The starting design is an 85-residue minibinder that lays a three-stranded sheet against a mostly helical face of its target, a metal-dependent hydrolase from Bacillus velezensis (possibly just one domain of it). All structures and binding effects here are computed predictions, with no experimental measurements behind them.

Target sequence: MEKQILSYPIGEYQPAELISAGQKQEWINTLEHAPAKLKQAVRAMSDSHMNGYTRFKLSLTENEPEIRPYDEKGWAALHDSKTAACGDALELLTILHRRWAALLRSMTEAQFKRTYFHPVSRETVTLEQALGLYVWHSEHHIAHITELSRRMGWHLS

Starting binder: SREEKLKEIKELLEETVEEFKEENPDFSKKNTEVTVFLSTEGTTVEAFIDLGNGDAIYLIFDLDGAETPEDVREELLEALEEELQ

In silico complex, binder last:
């Protein structure tokens, strides 16, 4: 975990590639017809990225805040994660990423060097390292959604 | 190591799917694939079990040792039973 996060490069990777507007439409169409279990993966991603976005805001307004870890499995087991909000999780994630991208584009180099402390890993994480982590996570989930859509025979035109 | 833990979980999930196929002939024809990776918190494993006909199972397992191999197996079996419905 820790070494994978620390070694993930931020370099040329752009925040807008987390979820683009065009990708949003493809994902909405995919999820409309996807199995319920794939929708749960999108819900878990939205939980993770709500926390990530919050940690950016904390780190930009506080000096090296200690962030609060969350119970990933416990959140995934809650009612809205299991049943009620499957399509809404993707809309939430899309809007969240749009706001997050706007924030990221406004940030200076000094702001990207700001940090938070993660009490579970006991590591200080720069915001540029955190960005790399959430881009990496987005790409893994996107790959599974895209591959499932391809196997299902869904034609994205 | 975390890599070894990921491999152990992946293998356990693969074994459980194959055992389920042996017990459920209608299910046995599915071409399945298991993928695992660390969560953003680094404290859980996210698992995708692709069932081959557009069905997929997504599960989350704790890395801290709170879940035994039998717990992992039981959680997947419950999800597989739901797919039979």
């Amino acid at each position: 975990m820790e070494k994978q996060i620390l070694s993930y490069p931020i370099g040329e990777y752009q925040p807008a590639e987390l979820i683009s507007a065009g990708q949003k439409q493809e994902w909405i169409n995919t999820l409309e017809h996807a199995p319920a279990k794939l929708k749960q993966a999108v819900r878990a991603m939205s939980d993770s990225h709500m926390n990530g976005y919050t940690r950016f805001k904390l780190s930009l307004t506080e000096n090296e805040p200690e962030i609060r870890p969350y119970d990933e499995k416990g959140w995934a087991a809650l009612h809205d994660s299991k049943t009620a909000a499957c399509g809404d999780a993707l809309e939430l994630l899309t809007i969240l990423h749009r706001r997050w991208a706007a924030l990221l584009r406004s940030m200076t180099e000094a702001q990207f060097k700001r940090t938070y402390f993660h009490p579970v890993s006991r590591e200080t994480v720069t915001l540029e390292q955190a960005l790399g982590l959430y881009v990496w996570h987005s790409e893994h989930h996107i790959a599974h959604i895209t591959e499932l859509s391809r196997r299902m025979g869904w034609h994205l035109s | 190591s975390r890599e070894e833990k990921l491999k152990e979980i992946k293998e356990l999930l693969e074994e459980t799917v194959e055992e389920f196929k042996e017990e459920n002939p209608d299910f046995s024809k599915k071409n399945t694939e298991v993928t695992v990776f660390l969560s953003t918190e680094g404290t859980t494993v996210e698992a995708f079990i692709d069932l081959g006909n557009g069905d997929a199972i997504y599960l989350i397992f704790d890395l801290d040792g709170a879940e035994t191999p039998e717990d992992v197996r039981e959680e997947l079996l419950e999800a597989l039973e739901e797919e039979l419905q």

The binder's F37, E46, F48 and Y58 meet a histidine-rich target surface around H137, H141 and H144. The loop after strand 1 reaches the target's R55 and E72, while acidic binder residues pair with the target's K37, K73 and R151. Each variant makes one or two swaps in the reference, meaning the best binder so far.

The first variant is D62→R, on strand 3, where the aspartate only grazes the target's K73. It is predicted to outperform the starting design and becomes the reference. The arginine forms a salt bridge with the target's D71 and lies against K73. The new charge pair probably outweighs the cost of sitting near a positive lysine.

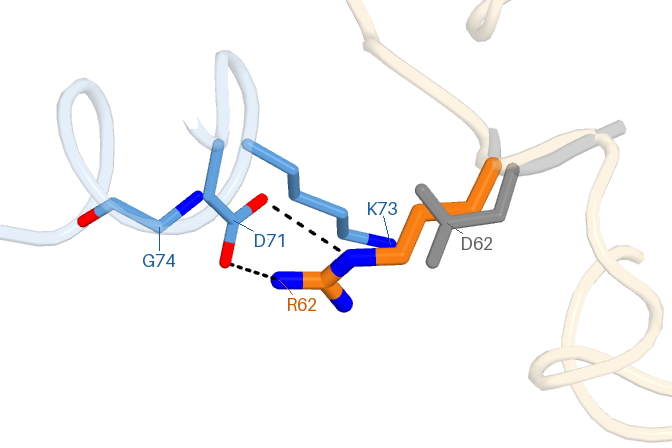
D62→R with the target's D71, K73 and G74; in the close-ups, old side chains are gray, new ones orange and target residues blue. Throughout, dashed lines are the polar contacts of just the one model drawn; the text goes by what most predictions agree on, which may be fewer bonds.

G42→P/G54→A replaces two loop glycines. G42 has no lasting contact, and G54 only brushes the target's P35 and M152. Predicted binding goes up, so both swaps stay. P42 nestles against the target's H118, V120 and S121, and A54 rests on M152, while R62 moves off K73. Both swaps add nonpolar contact and may stiffen their loops, but their contributions cannot be separated.

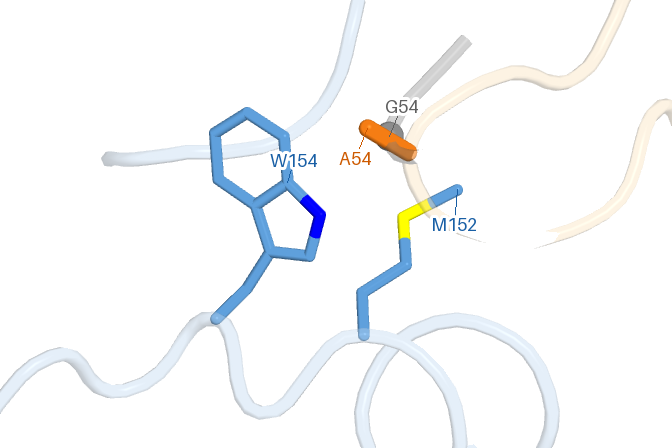
G54→A beside the target's M152 and W154.

In F48→W/R62→N, the strand 2 phenylalanine starts out against the target's L38, A41, H141 and H144, and the arginine is paired with its D71. The change leaves predicted affinity about the same, and the reference stands. W48 covers the same residues, while N62 gives up the salt bridge. A larger ring appears to fit, though a gain at one position could mask a loss at the other.

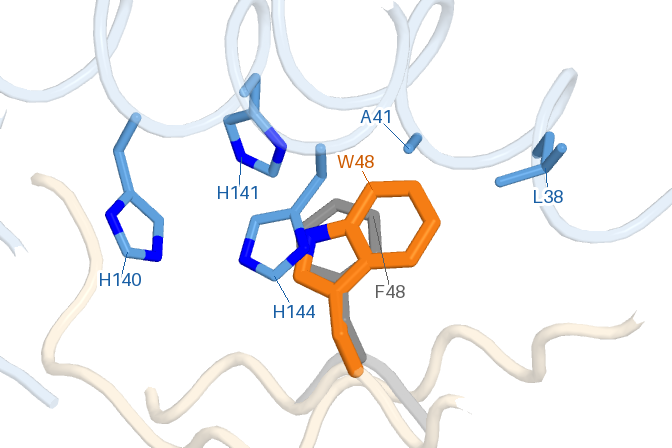
F48→W among the target's L38, A41, H140, H141 and H144.

L38→P alters the binder's strand 1, where the leucine makes only glancing contact with the target's W136. The variant matches the reference in the prediction and is not kept. Proline sits more snugly against W136, but it also removes a backbone NH from a strand, which may offset any gain.

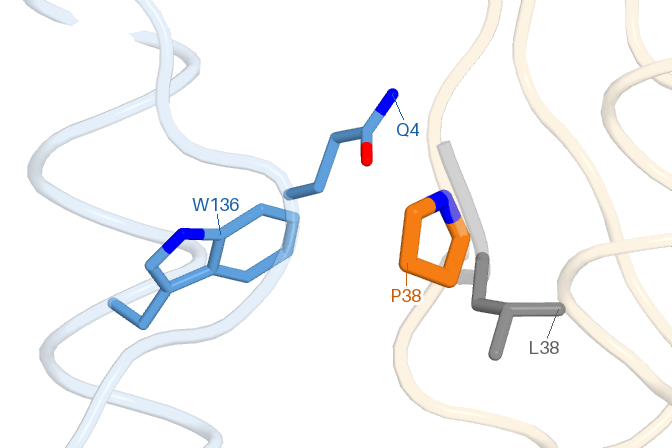
The binder's L38→P near the target's Q4 and W136.

I60→T/E75→F changes two neighbors of the target's K73. I60, on strand 3, leans on it and makes a backbone hydrogen bond, while E75, on helix 2, forms a salt bridge. Predicted binding falls sharply, and the pair is dropped. The complex can no longer be modelled with confidence, so there are no new contacts to read. Losing both nonpolar contact and a countercharge at K73 is a plausible cause, though neither swap can be singled out.

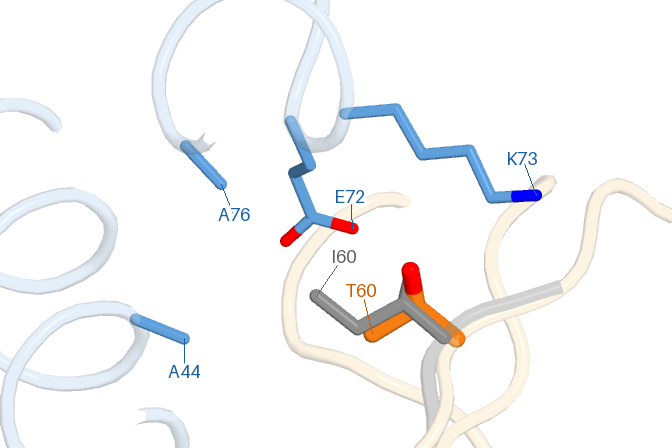
I60→T with the target's A44, E72, K73 and A76.

F48→S takes away the ring lying across the target's L38, A41, H141 and H144. This lowers predicted affinity, so phenylalanine stays. The serine hydrogen-bonds to H144 but reaches none of the others, and the binder's I57 and E82 lose touch with the target's K37. One polar link apparently cannot replace broad aromatic coverage.

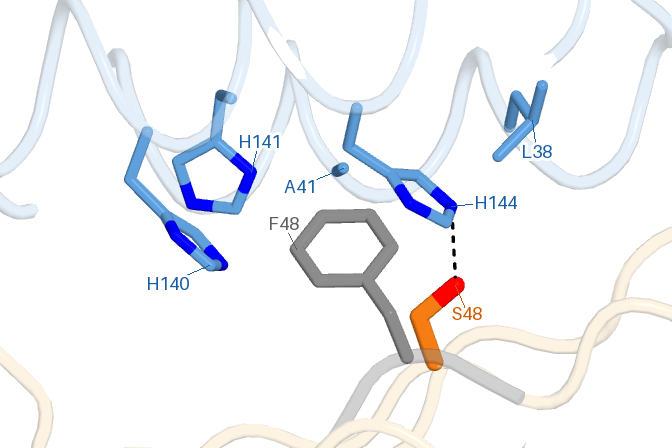
F48→S with the target's L38, A41, H141 and H144.

N53→E changes a loop residue that has no regular partner on the target. It is predicted to perform on a par with the reference and is set aside. E53 hydrogen-bonds to the target's R151 through the backbone, while the binder's I57 leaves the target's K37. No salt bridge appears, which may be why the added charge buys nothing.

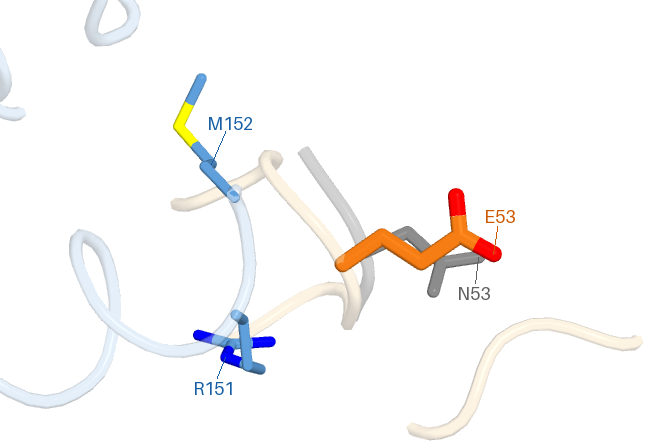
N53→E near the target's R151 and M152.

Next is T40→F/E82→D. The loop threonine hydrogen-bonds to the target's S48 and E72 and tucks against L133, Y134 and H137, while E82, on helix 2, pairs with the target's K37. Computed binding is down, and neither swap is kept. F40 touches the target's S48, L133 and Y134 but loses the hydrogen bonds, and the shorter D82 no longer holds K37. Either loss of polar pairing could be responsible.

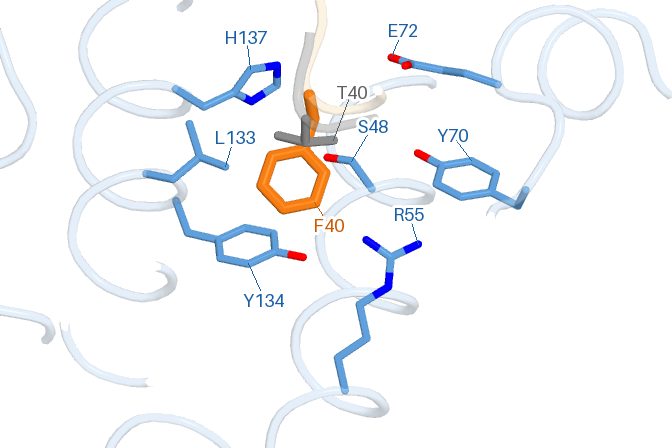
T40→F amid the target's S48, E72, L133, Y134 and H137.

E46→H/N53→S combines a strand 2 glutamate, hydrogen-bonded to the target's H137 and H141, with the unengaged loop asparagine. The change greatly decreases predicted affinity and is discarded. H46 bonds to the target's E72 instead of the histidines, and S53 merely skims its L148 and R151. The binder's F48 also loses the target's A41. Since position 53 tolerated glutamate, I suspect the lost histidine bonds, but this pair does not isolate them.

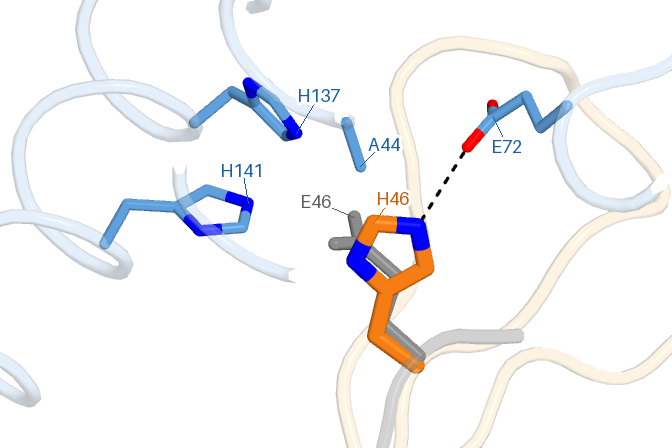
E46→H with the target's A44, E72, H137 and H141.

F37→Q/F48→N turns two aromatics into amides. F37, on strand 1, covers the target's W136, H140 and H141, and F48 covers its L38, A41, H141 and H144. The variant is predicted to underperform the reference, which stays as it is. Q37 hydrogen-bonds to H140, while N48 hardly reaches H144. The result resembles that of serine at 48, so losing that ring may be explanation enough.

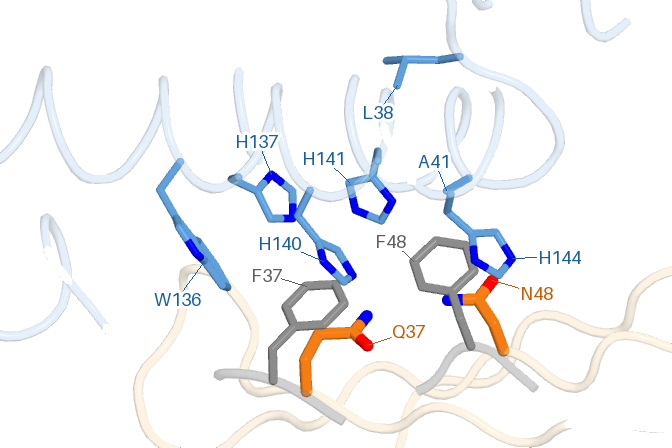
F37→Q/F48→N with the target's L38, A41, W136, H140, H141 and H144.

In E33→D/F48→Y, the strand 1 glutamate has no stable contact in the current reference, and F48 still occupies its patch by the target's H141 and H144. Predicted binding rises, making this the new reference. D33 is also unengaged, while Y48 keeps the ring's contacts and adds a hydrogen bond to H141. An aromatic with a polar tip suits a histidine neighbor and is the likelier source of the gain, although it is not tested alone.

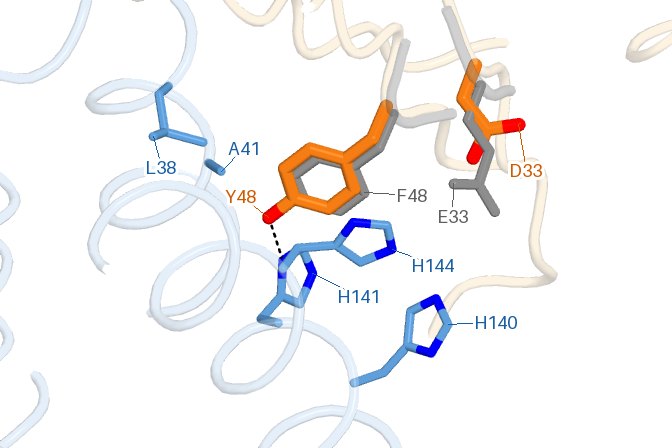
E33→D/F48→Y, with the target's L38, A41, H140, H141 and H144 drawn.

T35→D/F37→A works on strand 1, where T35 rests on the target's H144 and F37 now touches W136 and H141. The change increases predicted affinity, and both swaps carry forward. D35 adds a hydrogen bond to H144, and A37 keeps only the W136 contact. The carboxylate may be a better histidine partner, or the smaller alanine may let the sheet settle. Either way, the ring at 37 is dispensable in this combination.

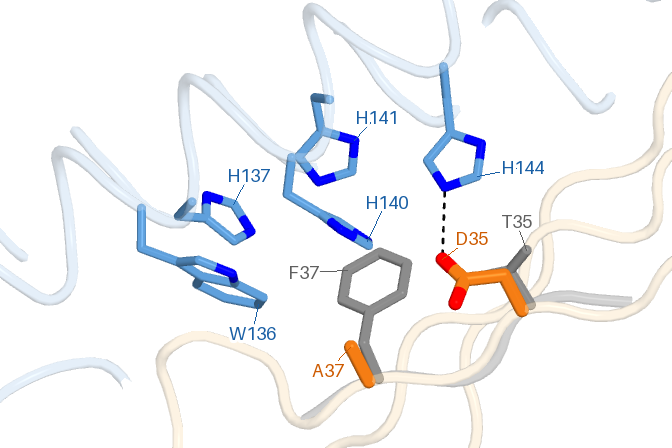
T35→D/F37→A with the target's W136, H137, H140, H141 and H144.

A54→D/E67→D edits two loops, with A54 against the target's M152 and E67 salt-bridged to its K73. Modelled binding comes out level with the reference, so neither is adopted. Both aspartates keep their predecessors' contacts, though the binder's I60 loses its backbone bond to K73. These positions seem to have some latitude as long as the side-chain contacts survive.

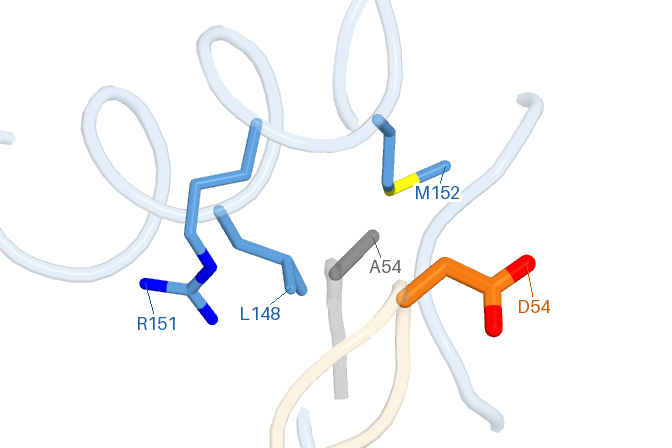
A54→D near the target's L148, R151 and M152.

Y58→F removes just the hydroxyl from a strand 3 tyrosine lying against the target's Q40, A41, A44 and H141. Predicted affinity decreases, and tyrosine is retained. The phenylalanine touches the same residues, and no hydrogen bond to the target is seen to break, so the contacts do not explain the drop.

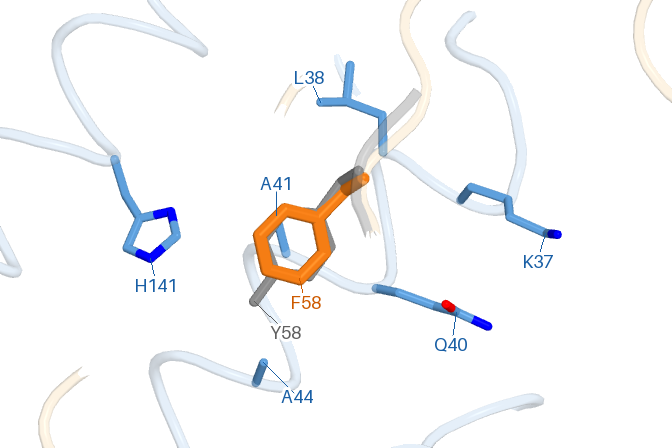
Y58→F with the target's Q40, A41, A44 and H141.

A56→V enlarges a strand 3 residue that sits at the fringe of the target's P35 and L38. It is predicted to beat the reference and takes its place. V56 reaches the target's L148, and the binder's N53 gains a backbone hydrogen bond to the target's R151. Valine probably fills a small hydrophobic gap, and its branched side chain also suits a strand.

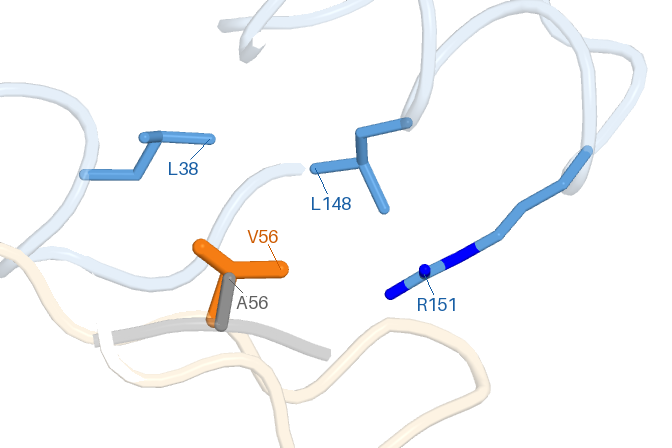
A56→V with the target's L38, L148 and R151.

Y58→D/A79→V changes the tyrosine covering the target's Q40, A41, A44 and H141, along with a helix 2 alanine just within reach of its K37. Predicted binding is far weaker, and the variant is dropped. D58 only brushes Q40, V79 finds no partner, and the binder moves on the target, breaking hydrogen bonds to the target's E72 and R151. Trading a broad ring for a short, charged side chain is the likely cause, though V79 may contribute.

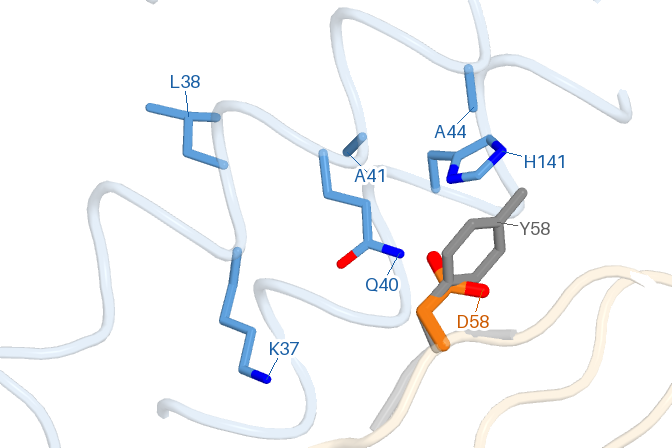
Y58→D with the target's Q40, A41, A44 and H141.

P42→D/Y48→Q replaces the proline seated against the target's H118, V120 and S121, and the tyrosine that spans its L38, H141 and H144. Computed affinity drops steeply, so both originals stay. D42 ends up near the target's like-charged E123, and Q48 touches only H144. The binder's T40 and E41 also lose hydrogen bonds to the target's E72. Charge repulsion and the missing ring could both be at work.

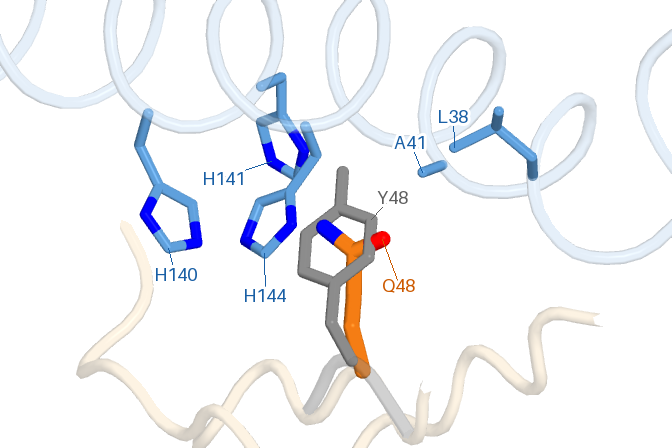
Y48→Q with the target's L38, A41, H140, H141 and H144.

L38→V returns to the binder's strand 1 leucine, still only lightly touching the target's W136. Its predicted performance equals that of the reference, which is unchanged. Valine is just as loosely engaged. Taken with the proline result, this suggests the side chain here contributes little.

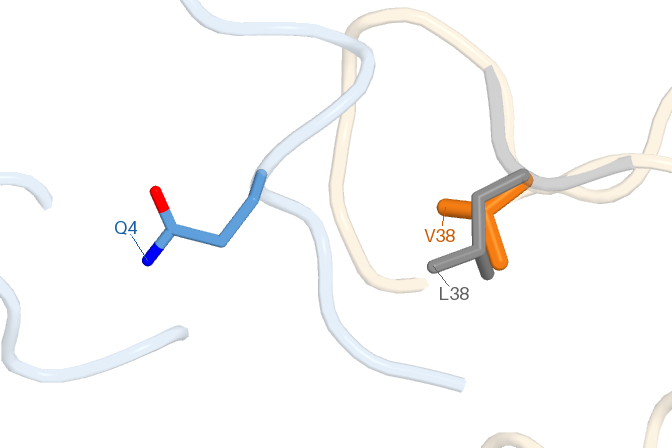
The binder's L38→V near the target's Q4.

The best design overall is the reference established by A56→V, carrying E33→D/T35→D/F37→A/G42→P/F48→Y/G54→A/A56→V/D62→R. It is predicted to bind far better than the starting design, and its interface is modelled with confidence.

Final binder: SREEKLKEIKELLEETVEEFKEENPDFSKKNTDVDVALSTEPTTVEAYIDLGNADVIYLIFRLDGAETPEDVREELLEALEEELQ

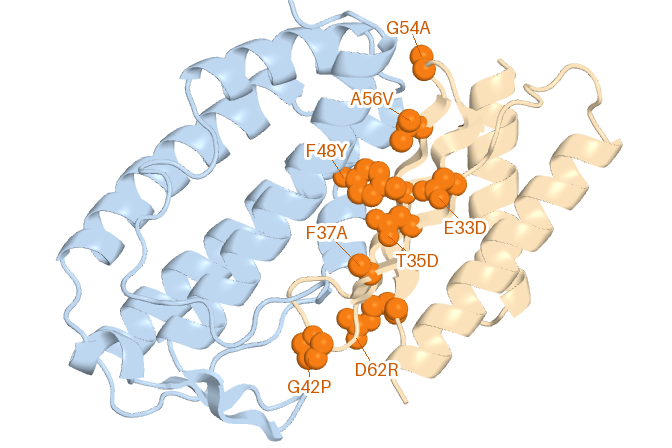
The final complex, with the target in pale blue, the binder in pale orange and side chains that differ from the start as orange spheres.

For this target, the predictions favor an aromatic center flanked by hydrogen-bonding acids. Binder position 48 wants a ring over the target's L38, H141 and H144, with tyrosine in the best design, and position 58 prefers tyrosine even to phenylalanine. The binder's E46 and D35 give the target's H137, H141 and H144 polar partners, though the evidence for both comes from paired swaps.

Around that center, the models favor compact side chains that fit closely: valine at 56 against the target's L148 and, less certainly, proline at 42 by its V120 and threonine at 40 by its S48 and E72. Charges do best matched, with arginine at 62 facing the target's D71, and acids at 67 and 75 joining the binder's I60 around the target's K73. Binder positions 37, 38, 53 and 54 look more forgiving.

The predictions argue against nonaromatic polar residues at 48 or 58. The paired swaps also caution against an acid at 42, losing the histidine bonds from 46, and stripping the target's K73 of its partners.